Student: A loop histidine, flanked by greasy side chains and ringed by arginines, marks this site on methylmalonyl-CoA epimerase.

The target sequence is: MDFGPITLDHIGIATENLDNGSPFWRLIGLTQGPHDERVGDQGVTTRFFSTDAGETRSPPKIELLEPTGPDTPIGRFLARRGPGVQQVCFRVGDLEGLIQHLMDHGVRMIDETPRQGAGGMRIAFVHPKSTGGVLVELSSKDEGA

The starting 65-residue minibinder is: SEEEDEKAFDKFLEYRNLYEKGKISEEEFLKLVKGLPDEDMEETYKKYGLIALTLAMVDYFWYRR

The two are predicted to dock like this:
């Protein structure tokens, strides 16, 4: 891989209610984050459950996504699909290089160039038709060029 | 139909890219958004921005099966 390390950042799970969606993740021993976060510009309230950190500073997480209303992306997903995995996100060192590599091999990108995402991350979505039906988010820190 | 949905989504991506490149104005982009089949799409864009609109479009055209 010429694009630097590729690591799992999170699995996003749509839920109607954070409290109803949490018990299993606690039972298998994931660490709940210190507080829920409202992401107003995406219309969600999020709750994180982190896997073991070990020596990594950013362990993979389960991210529960509760919509703030029915007219939000997660609200629409729930209405049509019910609760379940909504997205999977990977971090990559060279996001632009990976996007170009994917396009060169016929992968349908939703974003052909990175865009600004949450938390100072640059992101690009991959169309589910190219991933076997999963919305995939690729992310990088601003230093990932 | 599935074919019509894919064409509509591809057209949305084309217009979104034109807007982001400065090839069309926000006013021109919003005219195109108003033509989308779901009347809530313009409100989604205005309340939450372009990423949220894009995700709503994925949900509307891909996951509604």
């Amino acid at each position: 891989m010429d694009f630097g390390p590729i690591t799992l950042d999170h699995i996003g799970i749509a839920t109607e209610n954070l409290d109803n969606g949490s018990p299993f993740w606690r039972l298998i021993g994931l660490t709940q984050g210190p507080h829920d976060e409202r992401v107003g510009d995406q219309g969600v309230t999020t709750r994180f459950f982190s896997t073991d950190a070990g020596e990594t500073r950013s362990p993979p997480k389960i991210e529960l996504l509760e919509p703030t209303g029915p007219d939000t992306p997660i609200g629409r997903f729930l209405a049509r699909r019910g609760p379940g995995v909504q997205q999977v996100c990977f971090r990559v060192g060279d996001l632009e290089g990976l996007i170009q590599h994917l396009m060169d091999h016929g992968v349908r990108m939703i974003d052909e160039t990175p865009r600004q995402g949450a938390g100072g991350m640059r992101i690009a979505f991959v169309h589910p038709k190219s991933t076997g039906g999963v919305l995939v988010e690729l992310s990088s820190k601003d230093e990932g060029a | 139909s599935e074919e019509e949905d894919e064409k509509a989504f591809d057209k949305f991506l084309e217009y979104r890219n034109l807007y982001e490149k400065g090839k069309i104005s926000e006013e021109e982009f919003l005219k195109l958004v108003k033509g989308l089949p779901d009347e809530d799409m313009e409100e989604t864009y205005k309340k939450y921005g372009l990423i949220a609109l894009t995700l709503a479009m994925v949900d509307y055209f891909w996951y509604r099966r």

How do we judge substitutions in the binder?

Tutor: We compare each candidate with the reference, the best design so far. All structures and outcomes come from computer predictions, not laboratory measurements.

Student: With aspartate 59 to asparagine and tryptophan 62 to tyrosine, is predicted binding better, worse or the same?

Tutor: About the same, so neither is kept. On helix 4, position 59 trades its salt bridge with target Arg80 for a hydrogen bond to the target's Pro73 backbone and packing against Phe77. The smaller Tyr62 hydrogen-bonds to target His127 but leaves Pro128 and Lys129. Gains and losses may cancel.

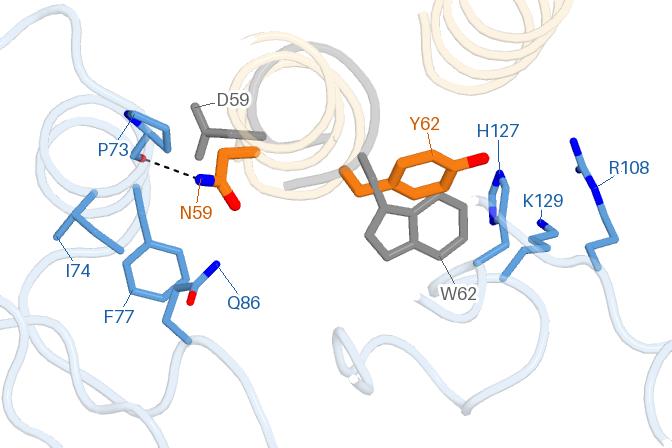
Aspartate 59 to asparagine and tryptophan 62 to tyrosine, old side chains gray and new orange, with target Pro73, Phe77 and His127 in blue. The close-ups each come from a single predicted structure, whose polar contacts are dashed; some don't hold up in repeat predictions, and the text doesn't count them.

Student: Tell me if valine 58 to leucine with tyrosine 63 to phenylalanine compromises binding.

Tutor: It doesn't; predicted binding is far stronger, and this becomes the reference. On helix 4, Val58 touches only target Pro128, while the longer leucine also reaches Ile110 and His127. In the following loop, Phe63 still lies against target Arg81 and Pro128 but loses tyrosine's backbone hydrogen bonds to Gly133 and Leu135. Fuller nonpolar packing may explain the gain, though neither substitution is tested alone.

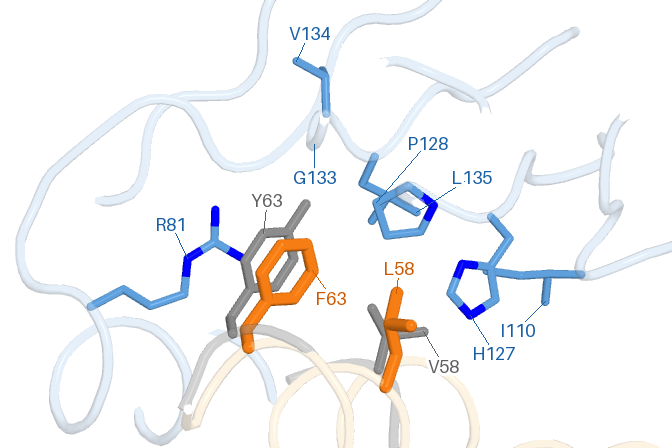
Valine 58 to leucine and tyrosine 63 to phenylalanine, with target Arg81, Ile110, His127 and Pro128.

Student: What do leucine 50 to glycine and phenylalanine 63 to glutamine do to the strength of the complex?

Tutor: They weaken it greatly in the prediction, leaving the binder's placement uncertain. Leu50 only grazes target Arg115, but glycine may destabilize helix 4. Glutamine also removes the ring resting on target Arg81 and Pro128.

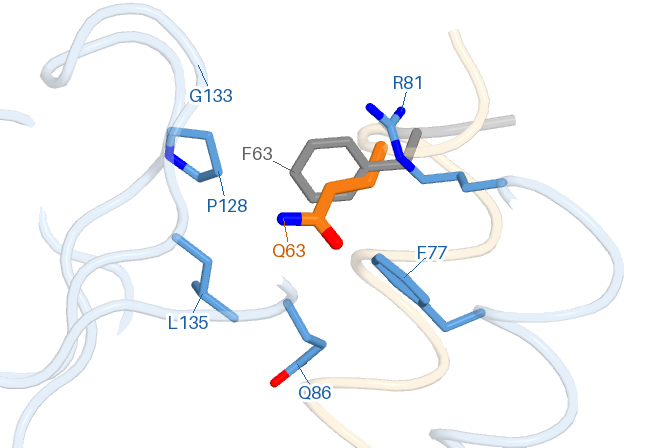
Phenylalanine 63 to glutamine, with target Arg81 and Pro128.

Student: Can glutamate 20 to histidine with glutamate 39 to aspartate out-bind the reference?

Tutor: No, it is predicted to fall far short, with no reliable binding arrangement. In the reference, Glu20 on helix 1 pairs with target Arg115, and loop residue Glu39 with target Arg76 and Arg80. Histidine is mostly neutral, and aspartate may be too short.

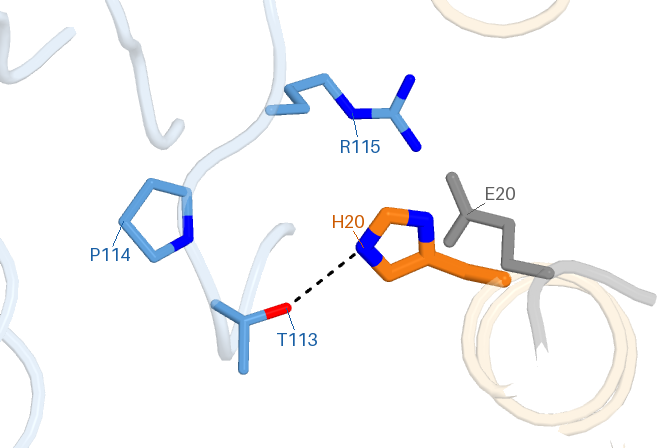
Glutamate 20 to histidine, near target Arg115.

Student: Are leucine 58 to valine and aspartate 59 to asparagine likely to make the binder stickier?

Tutor: No, it is expected to be less sticky. Val58 touches target Leu135 but loses His127. Asn59 hydrogen-bonds to target Pro73 and Gln86 but gives up the Arg80 salt bridge. The new contacts apparently don't compensate.

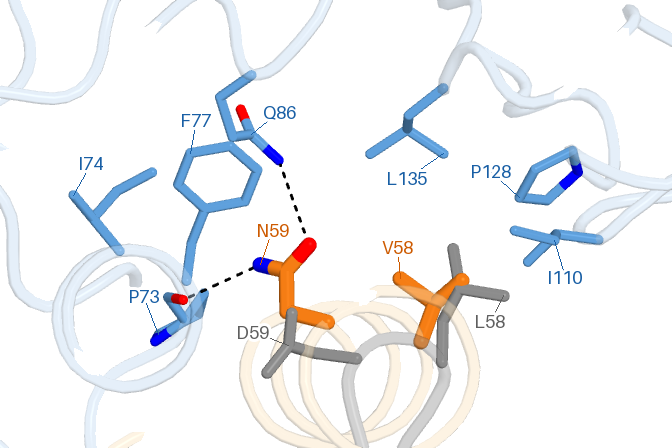
Leucine 58 to valine and aspartate 59 to asparagine, with target Pro73, Gln86 and Leu135.

Student: Is aspartate 10 to glutamate with aspartate 59 to asparagine better, worse or the same for binding?

Tutor: Worse, as modelled. Glu10 on helix 1 preserves the salt bridge to target Arg108. Asn59 exchanges target Arg80 for Phe77, and binder Leu58 slips off target His127. Losing the charge at 59 is a plausible cost, although the earlier tie also includes that substitution.

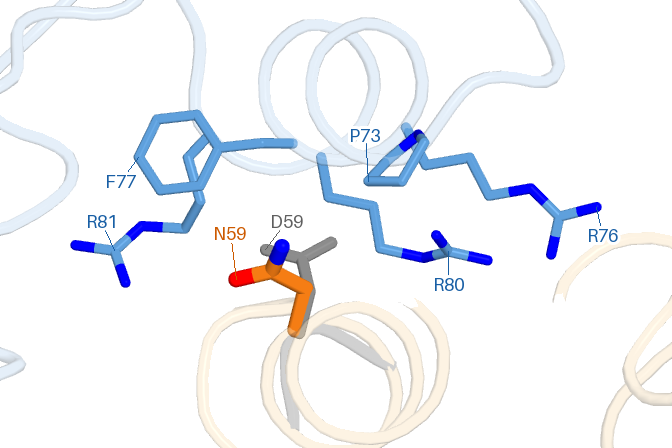
Aspartate 59 to asparagine, with target Phe77 and Arg80.

Student: Tell me if arginine 16 to tyrosine with aspartate 40 to phenylalanine compromises binding.

Tutor: Yes, predicted binding is severely compromised, and the binder finds no clear seat. Arg16 on helix 1 pairs with target Asp111 and hydrogen-bonds to the Ile110 backbone, a double role that neutral tyrosine cannot fill. Asp40, in a loop, merely brushes target Arg76.

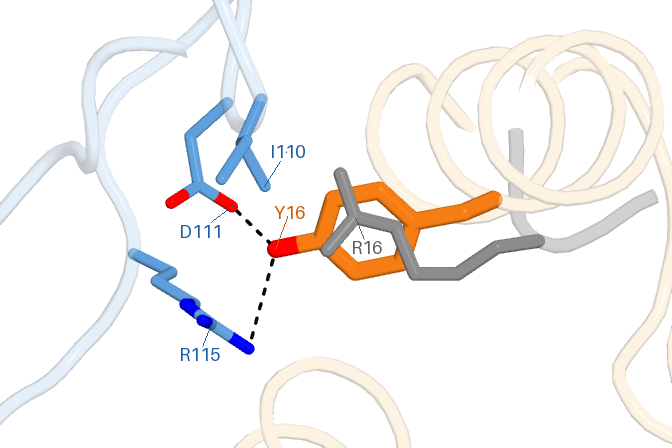
Arginine 16 to tyrosine, with target Ile110 and Asp111.

Student: What do aspartate 59 to histidine and tryptophan 62 to phenylalanine do to the complex?

Tutor: They are predicted to weaken it. His59 settles among target Pro73, Phe77 and Gln86, abandoning the Arg80 salt bridge. Phe62 keeps target His127 and Lys129, but both it and binder Phe63 lose target Pro128, suggesting poorer coverage of that loop.

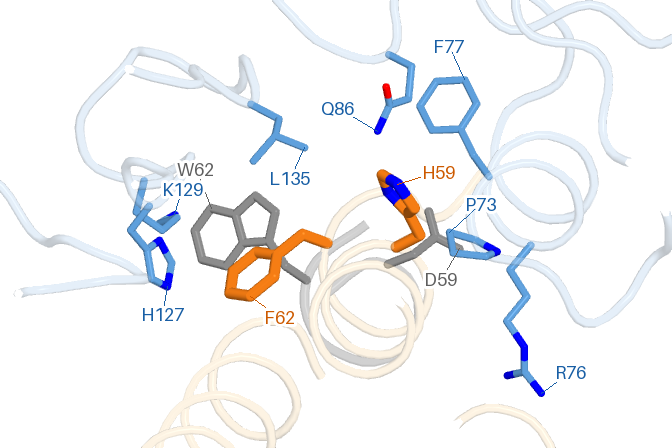
Aspartate 59 to histidine and tryptophan 62 to phenylalanine, with target Phe77, Gln86 and His127.

Student: Can arginine 16 to asparagine with tyrosine 48 to aspartate out-bind the reference?

Tutor: No, it falls far short in the prediction, which gives no dependable geometry. Asparagine lacks arginine's reach and charge for target Asp111. On helix 3, aspartate removes a ring spanning target Asp41, Gln42, Gly43 and Thr72, and may be repelled by nearby acids.

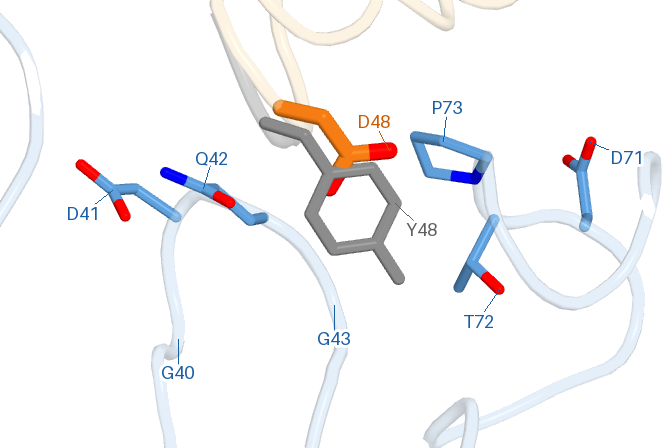
Tyrosine 48 to aspartate, with target Asp41, Gln42 and Thr72.

Student: Are alanine 52 to glutamate and leucine 55 to serine likely to make the binder stickier?

Tutor: No, less sticky is the prediction. Both sit on helix 4. Glu52 touches target Pro73 as alanine does, but brings charge against a nonpolar ring. Ser55 loses leucine's packing with target Phe125 and hardly reaches Gln86. This patch probably prefers hydrophobic partners.

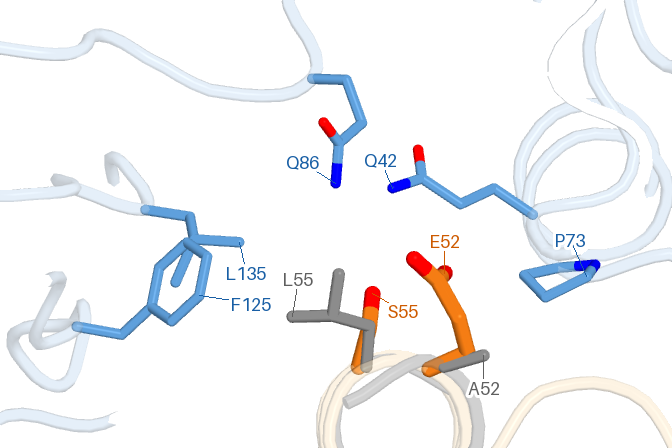
Alanine 52 to glutamate and leucine 55 to serine, with target Pro73, Gln86 and Phe125.

Student: With tyrosine 48 to arginine and tyrosine 60 to aspartate, is binding better, worse or the same?

Tutor: Computed binding is worse. Arg48 hydrogen-bonds to the target's Gly40 backbone but keeps only Thr72 of the ring's packing partners. On helix 4, Asp60 replaces packing against target Arg80 with salt bridges to Arg76 and Arg80, while binder Leu58 loses target His127. Extra charge pairs apparently don't repay the lost packing.

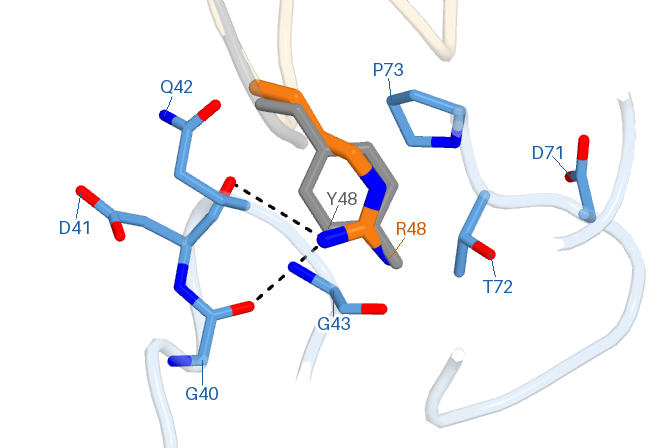
Tyrosine 48 to arginine, with target Gly40 and Thr72.

Student: Tell me if arginine 16 to lysine with tryptophan 62 to tyrosine compromises binding.

Tutor: Yes, predicted binding drops sharply, with no trustworthy placement. Tyr62, facing target His127, appears in the earlier tie, so suspicion falls on Lys16. It keeps the charge but may be unable to hold target Asp111 and the Ile110 backbone together, as arginine's branched tip can.

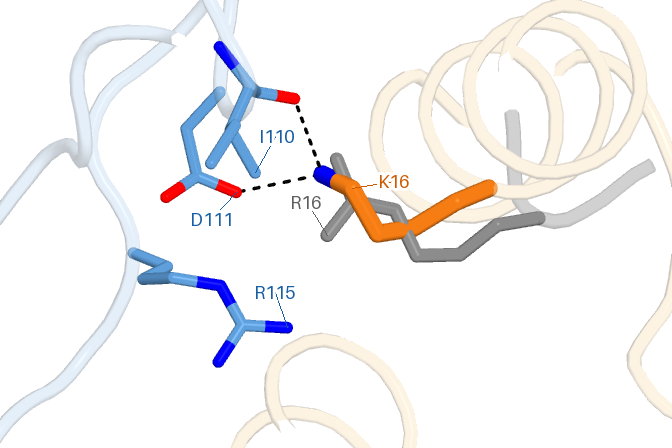
Arginine 16 to lysine, with target Ile110 and Asp111.

Student: What do leucine 58 to glutamate and tyrosine 60 to arginine do to the complex's strength?

Tutor: They lower it, as modelled. Glu58 touches target Pro128 and Leu135 but loses Ile110 and His127. Arg60 still lies against target Arg80, now putting like charges together. Both new charges seem poorly matched to their surroundings.

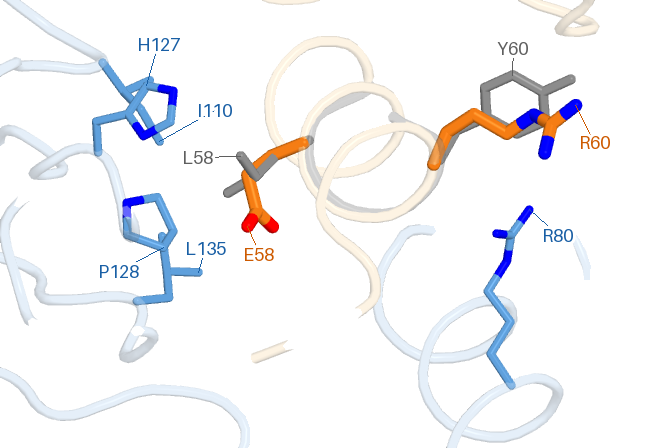
Leucine 58 to glutamate and tyrosine 60 to arginine, with target Arg80, Ile110 and Pro128.

Student: Can aspartate 59 to asparagine with phenylalanine 63 to alanine out-bind the reference?

Tutor: No, it is predicted to fall far short, and its position is unresolved. Asparagine removes the charge that pairs with target Arg80, and alanine is probably too small to cover target Arg81 and Pro128.

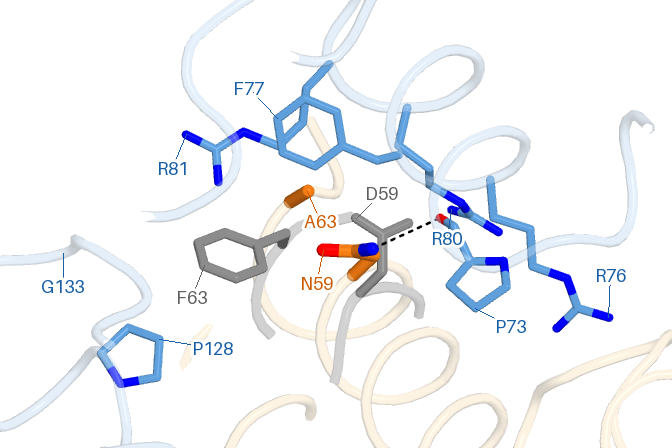
Aspartate 59 to asparagine and phenylalanine 63 to alanine, with target Arg80, Arg81 and Pro128.

Student: Are threonine 44 to tyrosine and tryptophan 62 to tyrosine likely to make the binder stickier?

Tutor: Yes, it is expected to be far stickier, and both enter the reference. On helix 3, Thr44 scarcely meets target Asp71 and Arg76, whereas tyrosine spreads over Thr72, Pro73 and Arg76. Tyr62 retains tryptophan's target partners, His127, Pro128 and Lys129. Binder Ile51 and Leu55 also gain contact with target Phe125 and Leu135, respectively. The added ring at 44 is a plausible explanation, but the result belongs to the pair.

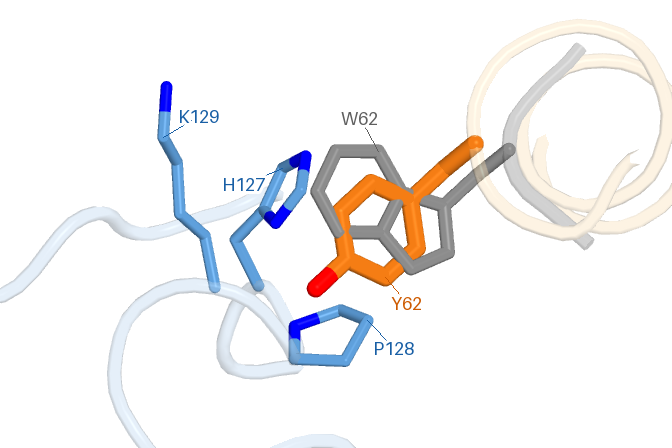
Tryptophan 62 to tyrosine, with target His127, Pro128 and Lys129.

Student: Is glutamate 20 to isoleucine with tyrosine 60 to glycine better, worse or the same for binding?

Tutor: Far worse by prediction, with no settled fit. Isoleucine cannot form the salt bridge to target Arg115, while glycine removes the ring against target Arg80 and may loosen helix 4.

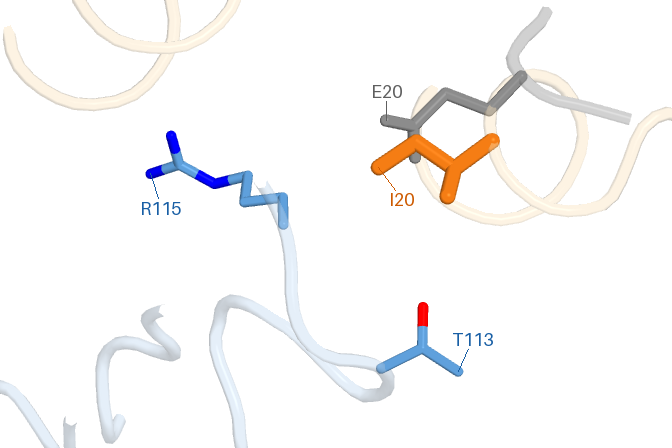
Glutamate 20 to isoleucine, with target Thr113 and Arg115.

Student: Tell me if arginine 16 to aspartate with alanine 52 to valine compromises binding.

Tutor: Yes, modelled binding suffers greatly, and no convincing complex emerges. Asp16 would face target Asp111 with a like charge, probably turning attraction into repulsion. Ala52 only skims target Gln42 and Pro73, so valine's contribution is unclear.

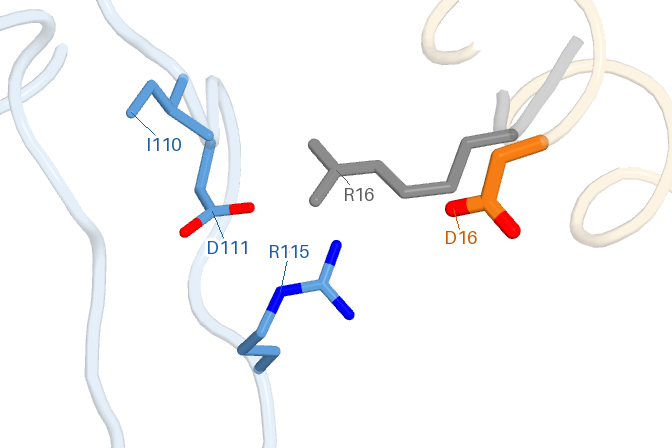
Arginine 16 to aspartate, overlaid on the reference's pose, with target Ile110 and Asp111.

Student: What do aspartate 10 to arginine and methionine 41 to aspartate do to the complex?

Tutor: They are predicted to weaken it. Arg10 loses the salt bridge to target Arg108 and finds no steady partner. In the binder's loop, Asp41 replaces methionine's packing on target Arg76 with a salt bridge, but binder Glu39 loses its own bridge there, so little may be gained.

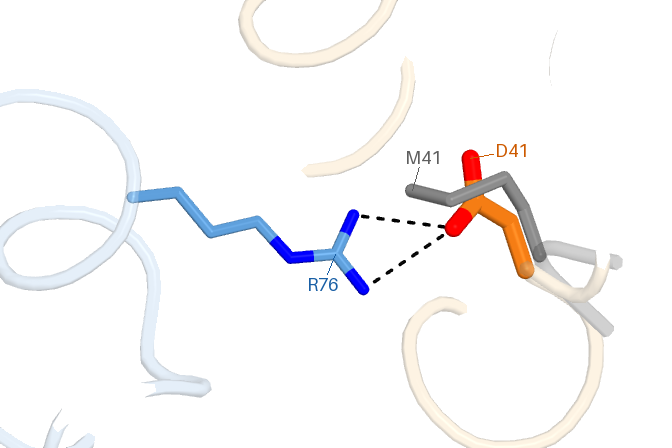
Methionine 41 to aspartate, with target Arg76.

Student: Which design is best overall?

Tutor: The one carrying Tyr44, Leu58, Tyr62 and Phe63. It is predicted to bind far better than the start, with a confidently modelled interface.

Its sequence is: SEEEDEKAFDKFLEYRNLYEKGKISEEEFLKLVKGLPDEDMEEYYKKYGLIALTLAMLDYFYFRR

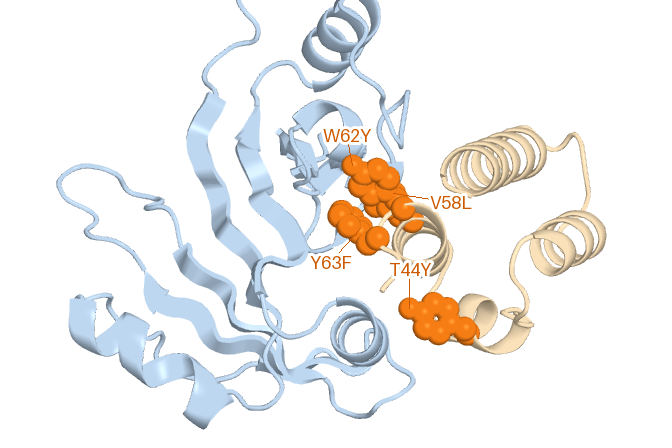
The whole final complex, target pale blue and binder pale orange, with side chains that differ from the start as orange spheres.

Student: What does this target want from a binder?

Tutor: The predictions favor broad nonpolar packing bordered by matched charges, though paired substitutions make each position's role an inference. They favor leucine at 58 against target Ile110, His127 and Pro128, hydrophobic residues at 51 and 55 near target Phe125 and Leu135, tyrosines at 44 and 48 around target Thr72 and Pro73, and aromatic rings at 60, 62 and 63.

Around that core, they favor arginine at 16 for target Asp111 and the Ile110 backbone; every candidate replacing it fares far worse, even with lysine. Acids at 10, 20, 39 and 59 suit the target's arginines. The predictions argue against putting charges on the nonpolar patches, shrinking the side chains at 55, 58, 60 or 63, and adding positive charge beside target Arg80 or Arg108.